Student: The target is a methyltransferase from Oscillospiraceae, possibly just one domain of it: MHEESRDKIFVELFFPAGEKIYEARLPLDLRIHEITLLLSKLMEEIVPGSYKARGPAVLCDRKSGSIFSGVKTPRELGWKNGIQLLLL
The starting design is an antibody Fv, a heavy chain (H:) paired with a light chain (L:): VH: QVQLQESGPGLVKPSETLSLTCAVSGYSIDLYYYLGWIRQPPGKGLEWIGSIFHRGKTNYNPSLKSRVTISVDTSKNQFSLKLSSVTAADTAVYYCAGESYLIPGIANWGQGTLVTVSS VL: QSVLTQPPSVSAAPGQKVTISCSGSSSNIGRYEVSWYQQLPGTAPKLLIYDNSKRQSGIPDRFSGSKSGTSATLGITGLQTGDEADYYCGTLTSGNTAVFGGGTKLEIK

Modelled complex:
């Protein structure tokens, strides 16, 4: 059992310009559009210019290619620890 | 390049309120999972005071809970600690700190500021 | 602080190794990830290990962490005089409050 009372989930984050996989802990109860914005800001801090000039980012399930609904939360989508995310 | 810097009075009188501000530079405080305060009495260990999530949820050390308020000012990229009704036992080095979404655990610490409670 | 128990001090010679224990309970270490912090004299704590065993960026691989049941261990090999510091374990408890161990002073020699 990773965490009983925590409201975060462990994810693996991939993005096209990235040379490595990033691990993150994301809130289960933020909406996907909030998480997508958060992740784009985080990647901009790590790789300046990565998202600033590209317009709105899109968050996908890396394995299936499906775009997550921006109005849902990870809890509502049933995300499990270790989910692989692709940030476009 | 991320810096956290505590500021506030180094001397506080007994029964008054200790008030500290942490200025964050090089990083938006919106990108922290939570922001918090830790203190260390001279020659003693670390004591967690409390944390605040960006969305305003607070968790406080039960032994201090009745006297502690932590708040965030996102427009100034700052967060603060107020500890009311202080005594000599509250003399300590106070650190502000943050836990990011990328790394669990407190990775960013301020330099610390000594607050002495004395009449 | 008394919630997580660490030895008050440990000592060893340069080049040797030490382990520092952190004993807790099912309501803290048994449930939540452990982090380890180094505090050099006169400085703020620095994160060494998070998620029980993962090293923070810039931390040499001679620092290691592990967790078993309700206990965690920090290992340091190839001891150098610059490792002389206080070491703290930290974790969460039920109700999402944080605790630190009492600290362990590492003396070299």
């Amino acid at each position: 059992m990773h965490e009983e009372s925590r409201d975060k989930i462990f994810v693996e984050l991939f993005f096209p310009a990235g040379e490595k996989i990033y691990e993150a802990r994301l809130p289960l109860d933020l909406r996907i559009h909030e998480i997508t914005l958060l992740l784009s800001k985080l990647m901009e801090e790590i790789v300046p210019g990565s998202y600033k000039a590209r317009g709105p980012a899109v968050l996908c399930d890396r394995k299936s290619g499906s775009i997550f609904s921006g109005v849902k939360t990870p809890r509502e989508l049933g995300w499990k620890n270790g989910i692989q995310l692709l940030l476009l | 390049q991320v810096q956290l810097q505590e500021s506030g009075p180094g001397l506080v009188k007994p029964s008054e309120t200790l008030s500290l501000t942490c200025a964050v530079s090089g990083y938006s405080i919106d990108l922290y999972y939570y922001l918090g305060w830790i203190r260390q009495p001279p020659g003693k260990g670390l004591e967690w005071i409390g944390s605040i999530f960006h969305r305003g949820k607070t968790n406080y050390n039960p032994s201090l809970k009745s006297r502690v308020t932590i708040s965030v000012d996102t427009s100034k990229n700052q967060f603060s600690l107020k500890l009311s009704s202080v005594t000599a036992a509250d003399t300590a080095v106070y650190y502000c700190a943050g836990e990011s979404y990328l790394i669990p655990g407190i990775a960013n610490w301020g330099q610390g500021t000594l607050v002495t409670v004395s009449s | 602080q008394s919630v997580l128990t660490q030895p008050p001090s440990v000592s060893a010679a340069p080049g040797q190794k030490v382990t520092i224990s952190c004993s807790g309970s099912s309501s803290n270490i048994g449930r939540y990830e452990v982090s380890w912090y180094q505090q050099l004299p006169g400085t703020a704590p620095k994160l060494l290990i998070y998620d029980n065993s993962k090293r923070q960026s810039g931390i040499p691989d001679r620092f290691s962490g592990s967790k078993s049941g309700t206990s965690a261990t920090l290992g340091i090999t190839g001891l150098q005089t610059g490792d002389e510091a206080d070491y703290y374990c930290g974790t969460l408890t039920s109700g999402n409050t944080a605790v630190f161990g009492g600290g362990t002073k590492l003396e070299i020699k």
How does it sit on the target?

Tutor: Mostly through its CDR loops, with residues numbered sequentially along each chain. H:Tyr101 in CDR-H3 makes a backbone-to-backbone hydrogen bond with target Arg25 and packs on target Pro27 and Leu38. H:Leu102 and H:Leu31 (CDR-H1) both pack on target Leu42, on a helix, and H:Leu31 also reaches target Lys41 and Glu45. H:Tyr33 lies on target Lys8, and H:Glu99 forms a salt bridge with that lysine. On the light chain, L:Asp51 pairs with target Arg25, L:Lys54 pairs with target Glu23 but sits near the like-charged Arg25, and L:Tyr32 hydrogen-bonds to target Ser5. The structures and the binding effects we discuss may be plausible, but all of them are computed and none is measured.

Student: The first step is L:G95L, in CDR-L3. What does a bulkier residue do there?

Tutor: L:Gly95 has no steady contact with the target. The mutation scores level with the parent, so the parent stays as it is. L:Leu95 finds no steady contact either, although the pose shifts and L:Lys54 moves away from target Arg25. A side chain that touches nothing probably has little to offer.

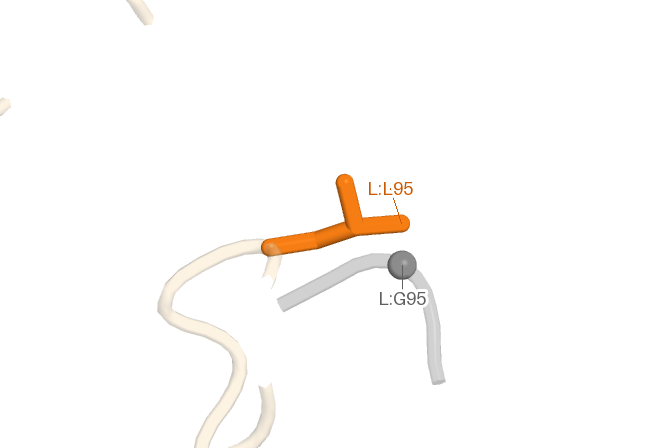
Close-up of L:G95L, with the old side chain in gray and the new one in orange; the old binder is laid onto the new pose, and no target residue (these would be blue) is close enough to be drawn. Each close-up shows one of several predicted models, with close polar atoms joined by dashes; a bond that most other predictions lack is treated as absent in the text.

Student: Next is L:L92E, also in CDR-L3. What does the leucine do before the change?

Tutor: It has no steady target contact. The mutation outperforms the parent in silico and is carried forward. L:Glu92 forms a salt bridge with target Lys8, while H:Glu99 loses its own bridge to that lysine as the pose shifts. L:Lys54 also leaves the neighborhood of target Arg25. The likely reason is charge: an acid suits this basic part of the target better than an idle leucine.

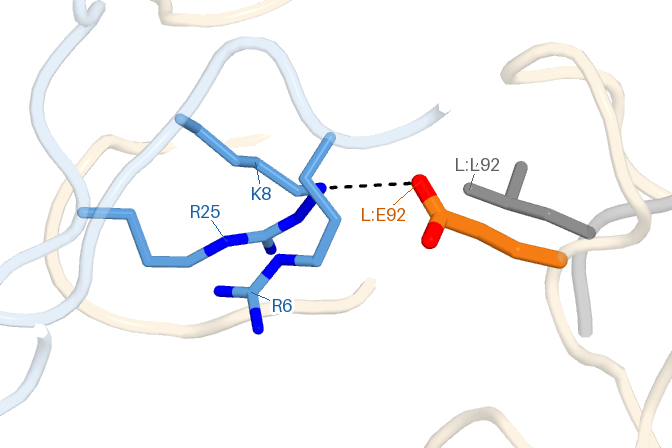
Close-up of L:L92E with target residues Arg6, Lys8 and Arg25.

Student: Now H:Y101F, which removes a hydroxyl in CDR-H3. Does the tyrosine need it?

Tutor: H:Tyr101 packs on target Pro27 and Leu38, and its backbone bonds to that of target Arg25. Predicted affinity hardly moves, and the parent is kept. H:Phe101 repeats all of those contacts. Around it, H:Glu99 now packs on target Arg25, L:Asp51 hydrogen-bonds to target His2, and H:Pro104 loses Arg25. The aromatic ring seems to matter more here than the hydroxyl.

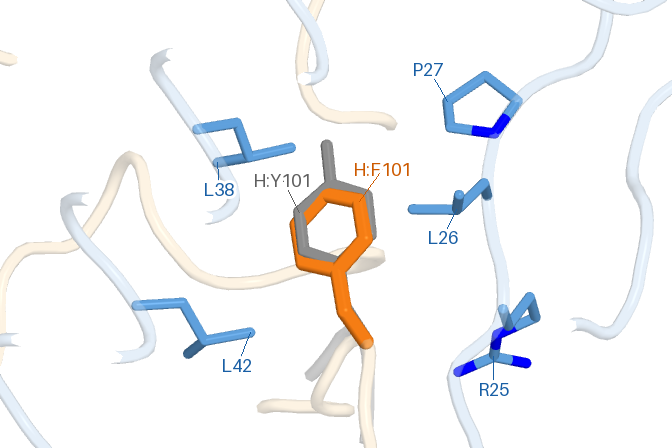
Close-up of H:Y101F with target residues Arg25, Leu26, Pro27, Leu38 and Leu42.

Student: The next step pairs H:H54I, in CDR-H2, with L:G95I, in CDR-L3. What are they replacing?

Tutor: Two residues at the fringe: H:His54 only grazes target Leu30, and L:Gly95 only grazes target Ser5. Together the mutations are predicted to weaken binding, and neither is kept. Yet contacts are gained: H:Ile54 packs on target Leu30, L:Ile95 packs on target Asp7, and new salt bridges join H:Glu99 to target Lys8 and L:Glu33 to target Arg6. The contacts therefore don't explain the loss. One possibility is that a greasy isoleucine is poor company for a charged aspartate, but the pair can't be separated.

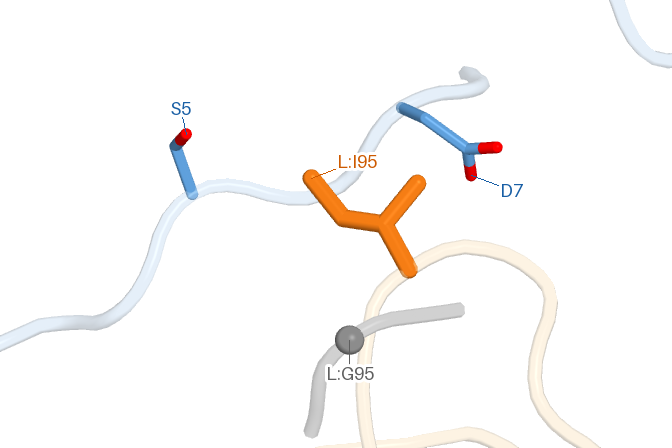
Close-up of L:G95I with target residues Ser5 and Asp7, the old binder laid onto the new pose.

Student: Then H:L102F, in CDR-H3. What does that leucine hold on to?

Tutor: It packs on target Ala24, Leu42 and Ile46. The phenylalanine scores far above the parent and becomes part of it. H:Phe102 keeps all three contacts and adds target Met43, while H:Glu99 regains its salt bridge with target Lys8 and H:Tyr101 reaches target Leu42. The larger ring probably fills this hydrophobic patch more fully.

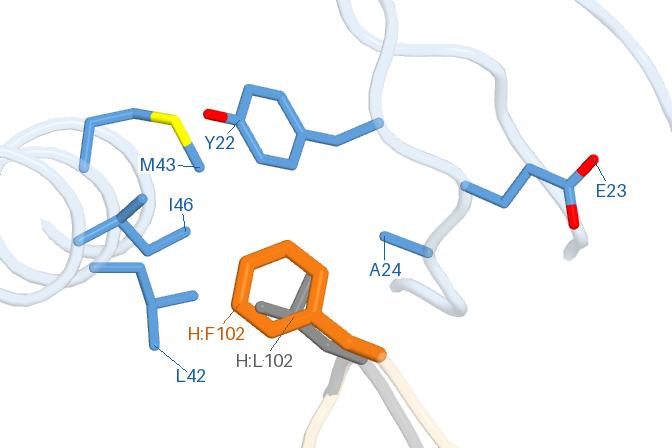
Close-up of H:L102F with target residues Tyr22, Glu23, Ala24, Leu42, Met43 and Ile46.

Student: The next pair is H:L31P, in CDR-H1, and L:N96D, in CDR-L3. What do the old residues contribute?

Tutor: H:Leu31 packs on target Leu42 and Glu45, and L:Asn96 hydrogen-bonds to target Asp7. The double mutant falls far below the parent and is dropped. H:Pro31 has no steady contact. L:Asp96 bonds to the backbone of target Arg6 and packs on that residue, but its negative charge now sits near that of target Asp7. The pose shifts too, and new contacts, such as H:Phe53 packing on Asp7, don't make up for it. Lost packing and like charges both fit the result, though the step can't say which weighs more.

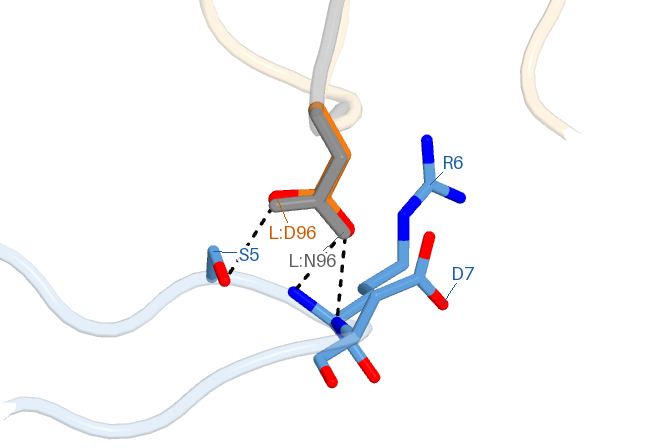
Close-up of L:N96D with target residues Ser5, Arg6 and Asp7, the old binder laid onto the new pose.

Student: Now two phenylalanines arrive together, H:Y33F in CDR-H1 and H:R55F in CDR-H2. What is given up?

Tutor: H:Tyr33 packs on target Lys8, Leu26 and Pro27, and H:Arg55 has a salt bridge with target Glu34. The pair is predicted to strengthen binding, and both mutations enter the parent. H:Phe33 keeps its contacts and adds target Asp7 and Arg25, while H:Phe55 trades its salt bridge for packing on target Leu30. H:Tyr34 and H:Asn59 now engage target Asp7, and H:Phe102 reaches target Tyr22. L:Glu92 loses target Lys8. Extra hydrophobic packing probably helps, but the credit can't be divided between the two.

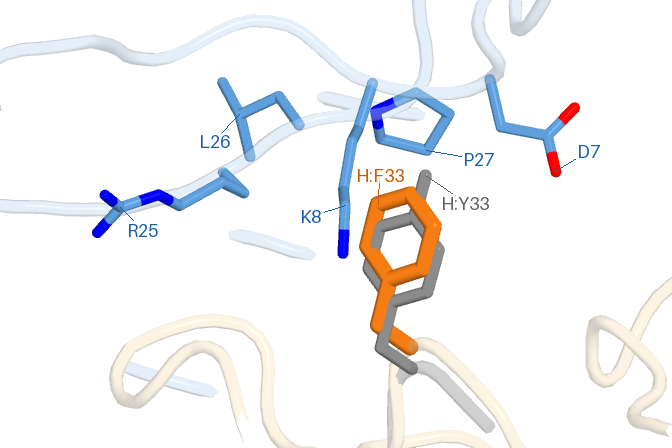
Close-up of H:Y33F with target residues Asp7, Lys8, Arg25, Leu26 and Pro27.

Student: Position 33 comes up again, with H:F33V. How does a small side chain do there?

Tutor: H:Phe33 packs on target Asp7, Lys8, Arg25, Leu26 and Pro27. With valine, predicted affinity falls, so the phenylalanine stays. H:Val33 has no steady contact, and H:Tyr34 and H:Asn59 both let go of target Asp7. Valine is probably too short to reach the surface.

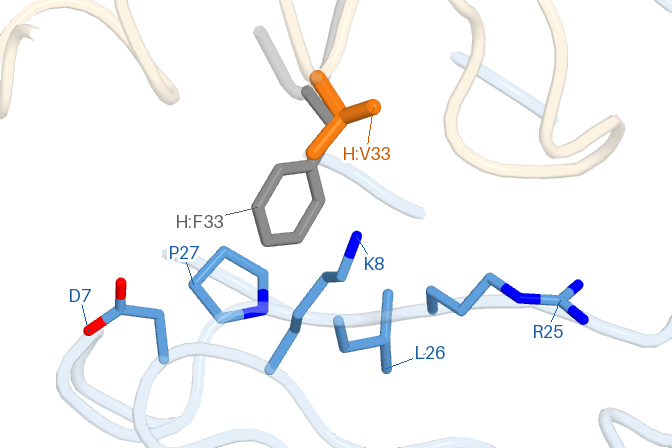
Close-up of H:F33V with target residues Asp7, Lys8, Arg25, Leu26 and Pro27.

Student: What about H:F33M, which is longer and flexible but not aromatic?

Tutor: It replaces the same broad packing, and it performs about as well as the parent, which is left unchanged. H:Met33 still packs on target Lys8 and Arg25 but gives up the other three. H:Tyr34 switches its hydrogen bond from target Asp7 to Lys8, and H:Phe55 picks up Pro27. Methionine's length is probably enough to keep the central contacts.

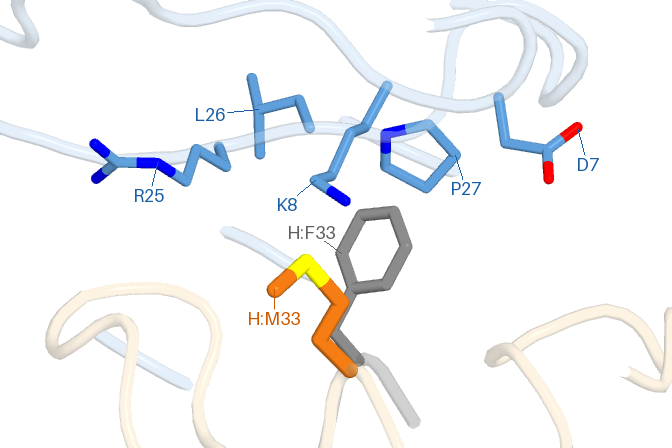
Close-up of H:F33M with target residues Asp7, Lys8, Arg25, Leu26 and Pro27.

Student: And H:F33I, which is branched like valine but one carbon longer?

Tutor: Again the five-residue packing of H:Phe33 is at stake, and again there is no real difference in silico, so the parent stands. H:Ile33 packs on target Lys8 and Arg25, as methionine does. H:Tyr34 bonds to Lys8 instead of Asp7, and L:Glu92 pairs with Lys8 as well. Set beside valine, the result suggests that reach matters here more than aromaticity.

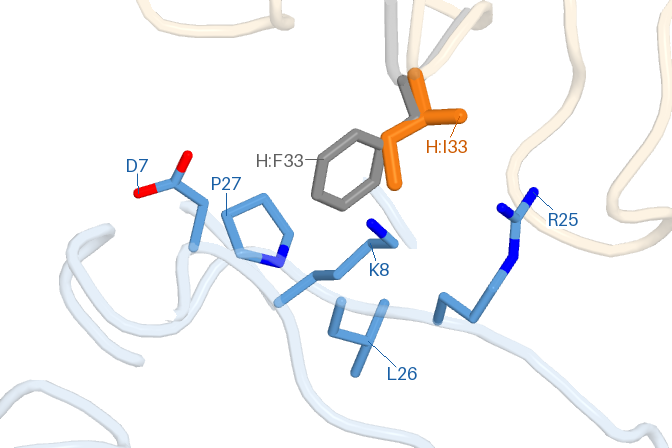
Close-up of H:F33I with target residues Asp7, Lys8, Arg25, Leu26 and Pro27.

Student: The next step swaps two charged residues for aromatic ones: H:K57Y in CDR-H2 and L:E92W in CDR-L3. What are the charges doing?

Tutor: Each holds a salt bridge, H:Lys57 with target Asp7 and L:Glu92 with target Arg6. Replacing both is predicted to diminish binding severely, and the parent keeps its charges. H:Tyr57 only brushes target Glu3, and L:Trp92 packs on Arg6 without pairing with it. H:Phe33, H:Tyr34 and H:Asn59 all lose target Asp7. The missing charge pairs are the likely cause, though their shares are unknown.

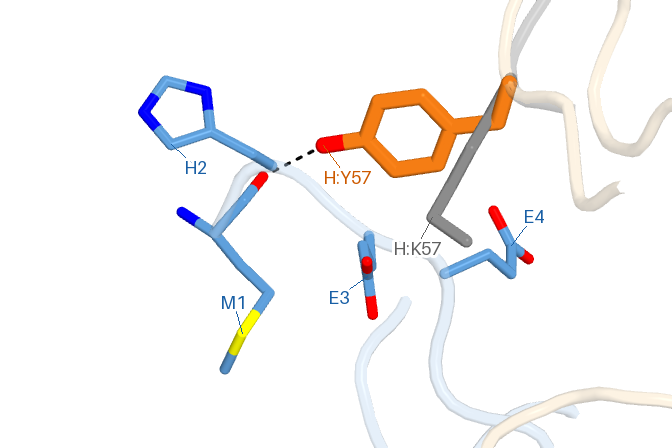
Close-up of H:K57Y with target residues Met1, His2, Glu3 and Glu4, the old binder laid onto the new pose.

Student: Back to position 33, with H:F33R. Does a long, charged side chain work?

Tutor: It takes the place of a ring that packs on target Lys8 and Arg25, among others. The arginine underperforms the parent by a wide margin and is rejected. H:Arg33 sits near target Lys8 with no favorable contact of its own, and the Asp7 contacts of H:Tyr34 and H:Asn59 disappear. Repulsion between like charges is the probable reason; length alone doesn't rescue it.

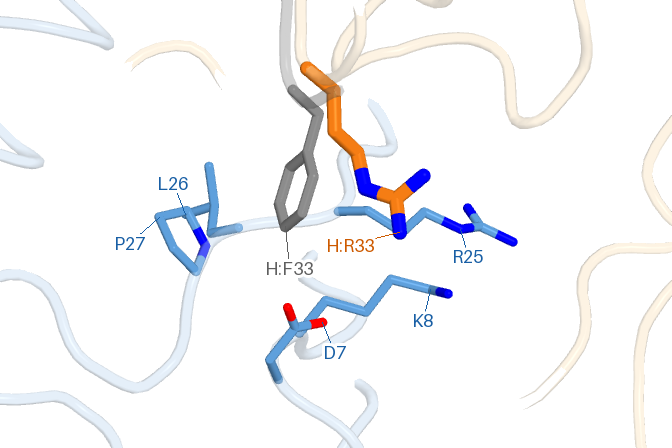
Close-up of H:F33R with target residues Asp7, Lys8, Arg25, Leu26 and Pro27.

Student: H:E99D, in CDR-H3, keeps the charge but shortens the side chain. Is the charge enough?

Tutor: H:Glu99 has a salt bridge with target Lys8. The aspartate scores below the parent, so the glutamate remains. H:Asp99 pairs with target Arg25 instead, while H:Phe33 and H:Tyr34 lose target Asp7 and H:Tyr101 loses Leu38. The shorter acid probably can't serve Lys8 from the same place.

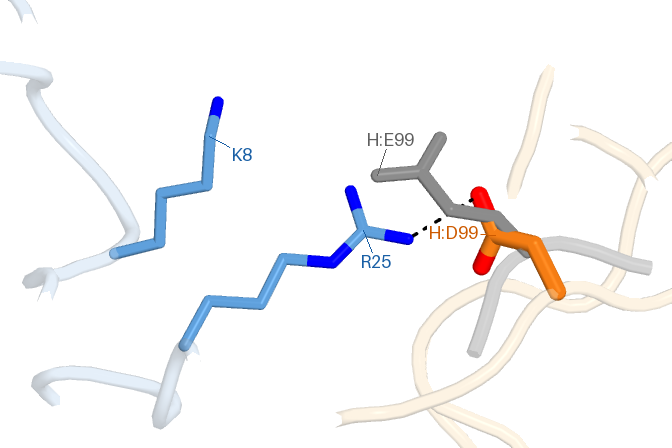
Close-up of H:E99D with target residues Lys8 and Arg25.

Student: Next come two light-chain mutations, L:K54N in CDR-L2 and L:N96S in CDR-L3. What do they put at risk?

Tutor: L:Lys54 pairs with target Glu23. L:Asn96 hydrogen-bonds to target Asp7 and to the backbone of Ser5 and Asp7, and packs on Arg6 and Asp7. The combination is predicted to weaken binding, and the parent is retained. L:Asn54 has no steady contact, and L:Ser96 merely grazes Ser5 and Asp7. A lost charge pair and a side chain that is too small both fit, but the step doesn't separate them.

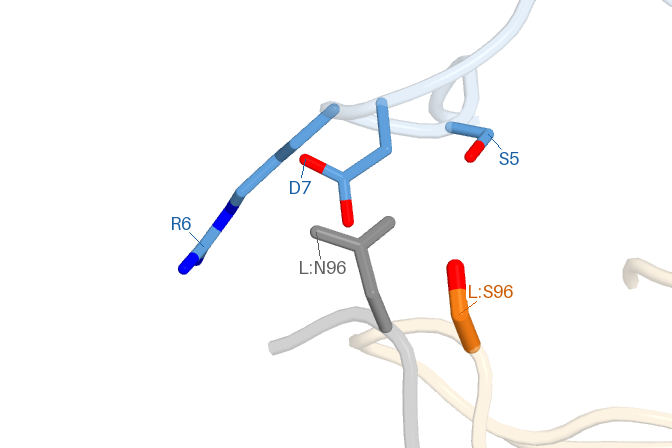
Close-up of L:N96S with target residues Ser5, Arg6 and Asp7.

Student: Then H:F55Y, in CDR-H2, with H:F102L, in CDR-H3. What do the two phenylalanines touch?

Tutor: H:Phe55 packs on target Leu30, and H:Phe102 on target Tyr22, Ala24, Leu42, Met43 and Ile46. The pair ranks below the parent in silico and isn't adopted. H:Tyr55 still packs on Leu30, but H:Leu102 keeps only Ala24. The smaller leucine probably leaves the patch underfilled, in line with the earlier H:L102F step, although H:F55Y may contribute.

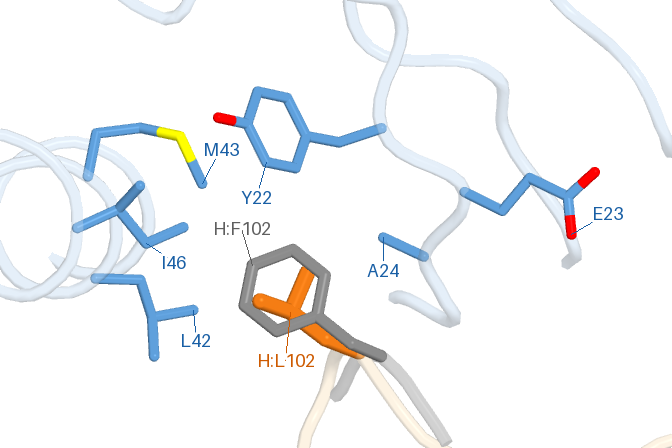
Close-up of H:F102L with target residues Tyr22, Glu23, Ala24, Leu42, Met43 and Ile46.

Student: Which design comes out best overall?

Tutor: The parent carrying L:L92E, H:L102F, H:Y33F and H:R55F, which is predicted to bind far better than the start: VH: QVQLQESGPGLVKPSETLSLTCAVSGYSIDLYFYLGWIRQPPGKGLEWIGSIFHFGKTNYNPSLKSRVTISVDTSKNQFSLKLSSVTAADTAVYYCAGESYFIPGIANWGQGTLVTVSS VL: QSVLTQPPSVSAAPGQKVTISCSGSSSNIGRYEVSWYQQLPGTAPKLLIYDNSKRQSGIPDRFSGSKSGTSATLGITGLQTGDEADYYCGTETSGNTAVFGGGTKLEIK

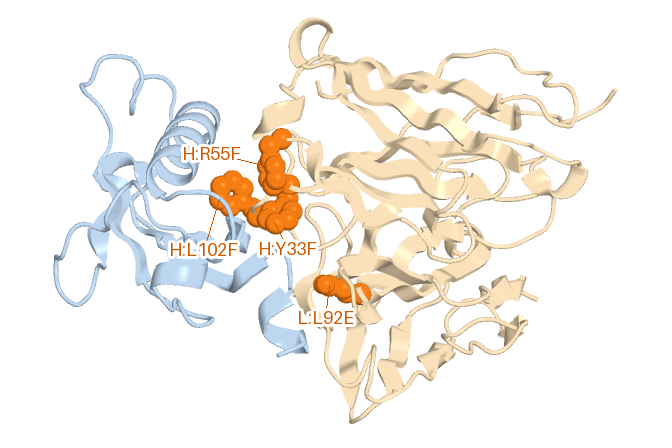
The whole final complex, with the target in pale blue, the binder in pale orange, and the side chains that differ from the start as orange spheres.

Student: So what does this target want from a binder?

Tutor: The predictions favor a hydrophobic core ringed by matched charges. At H:102, a large aromatic should fill the patch around target Ala24, Leu42, Met43 and Ile46. At H:101, either tyrosine or phenylalanine serves. H:33 wants a hydrophobic side chain long enough to reach target Lys8 and Arg25: phenylalanine, methionine and isoleucine rank alike, valine falls short, and arginine is much worse. H:Leu31 and H:Phe55 look useful for packing, but they were changed only alongside other residues.

Around that core, acids suit the basic residues: glutamate at H:99 for target Lys8, better than aspartate, and glutamate at L:92 near Lys8 and Arg6. H:Lys57 facing target Asp7, L:Lys54 facing Glu23 and L:Asn96 beside Asp7 seem worth keeping, with the same caution about paired mutations. The things to avoid are positive charge beside Lys8, probably negative charge beside Asp7, and small side chains where the core needs filling. Bulk at L:95 earns nothing in these predictions, and new contacts alone don't guarantee a gain.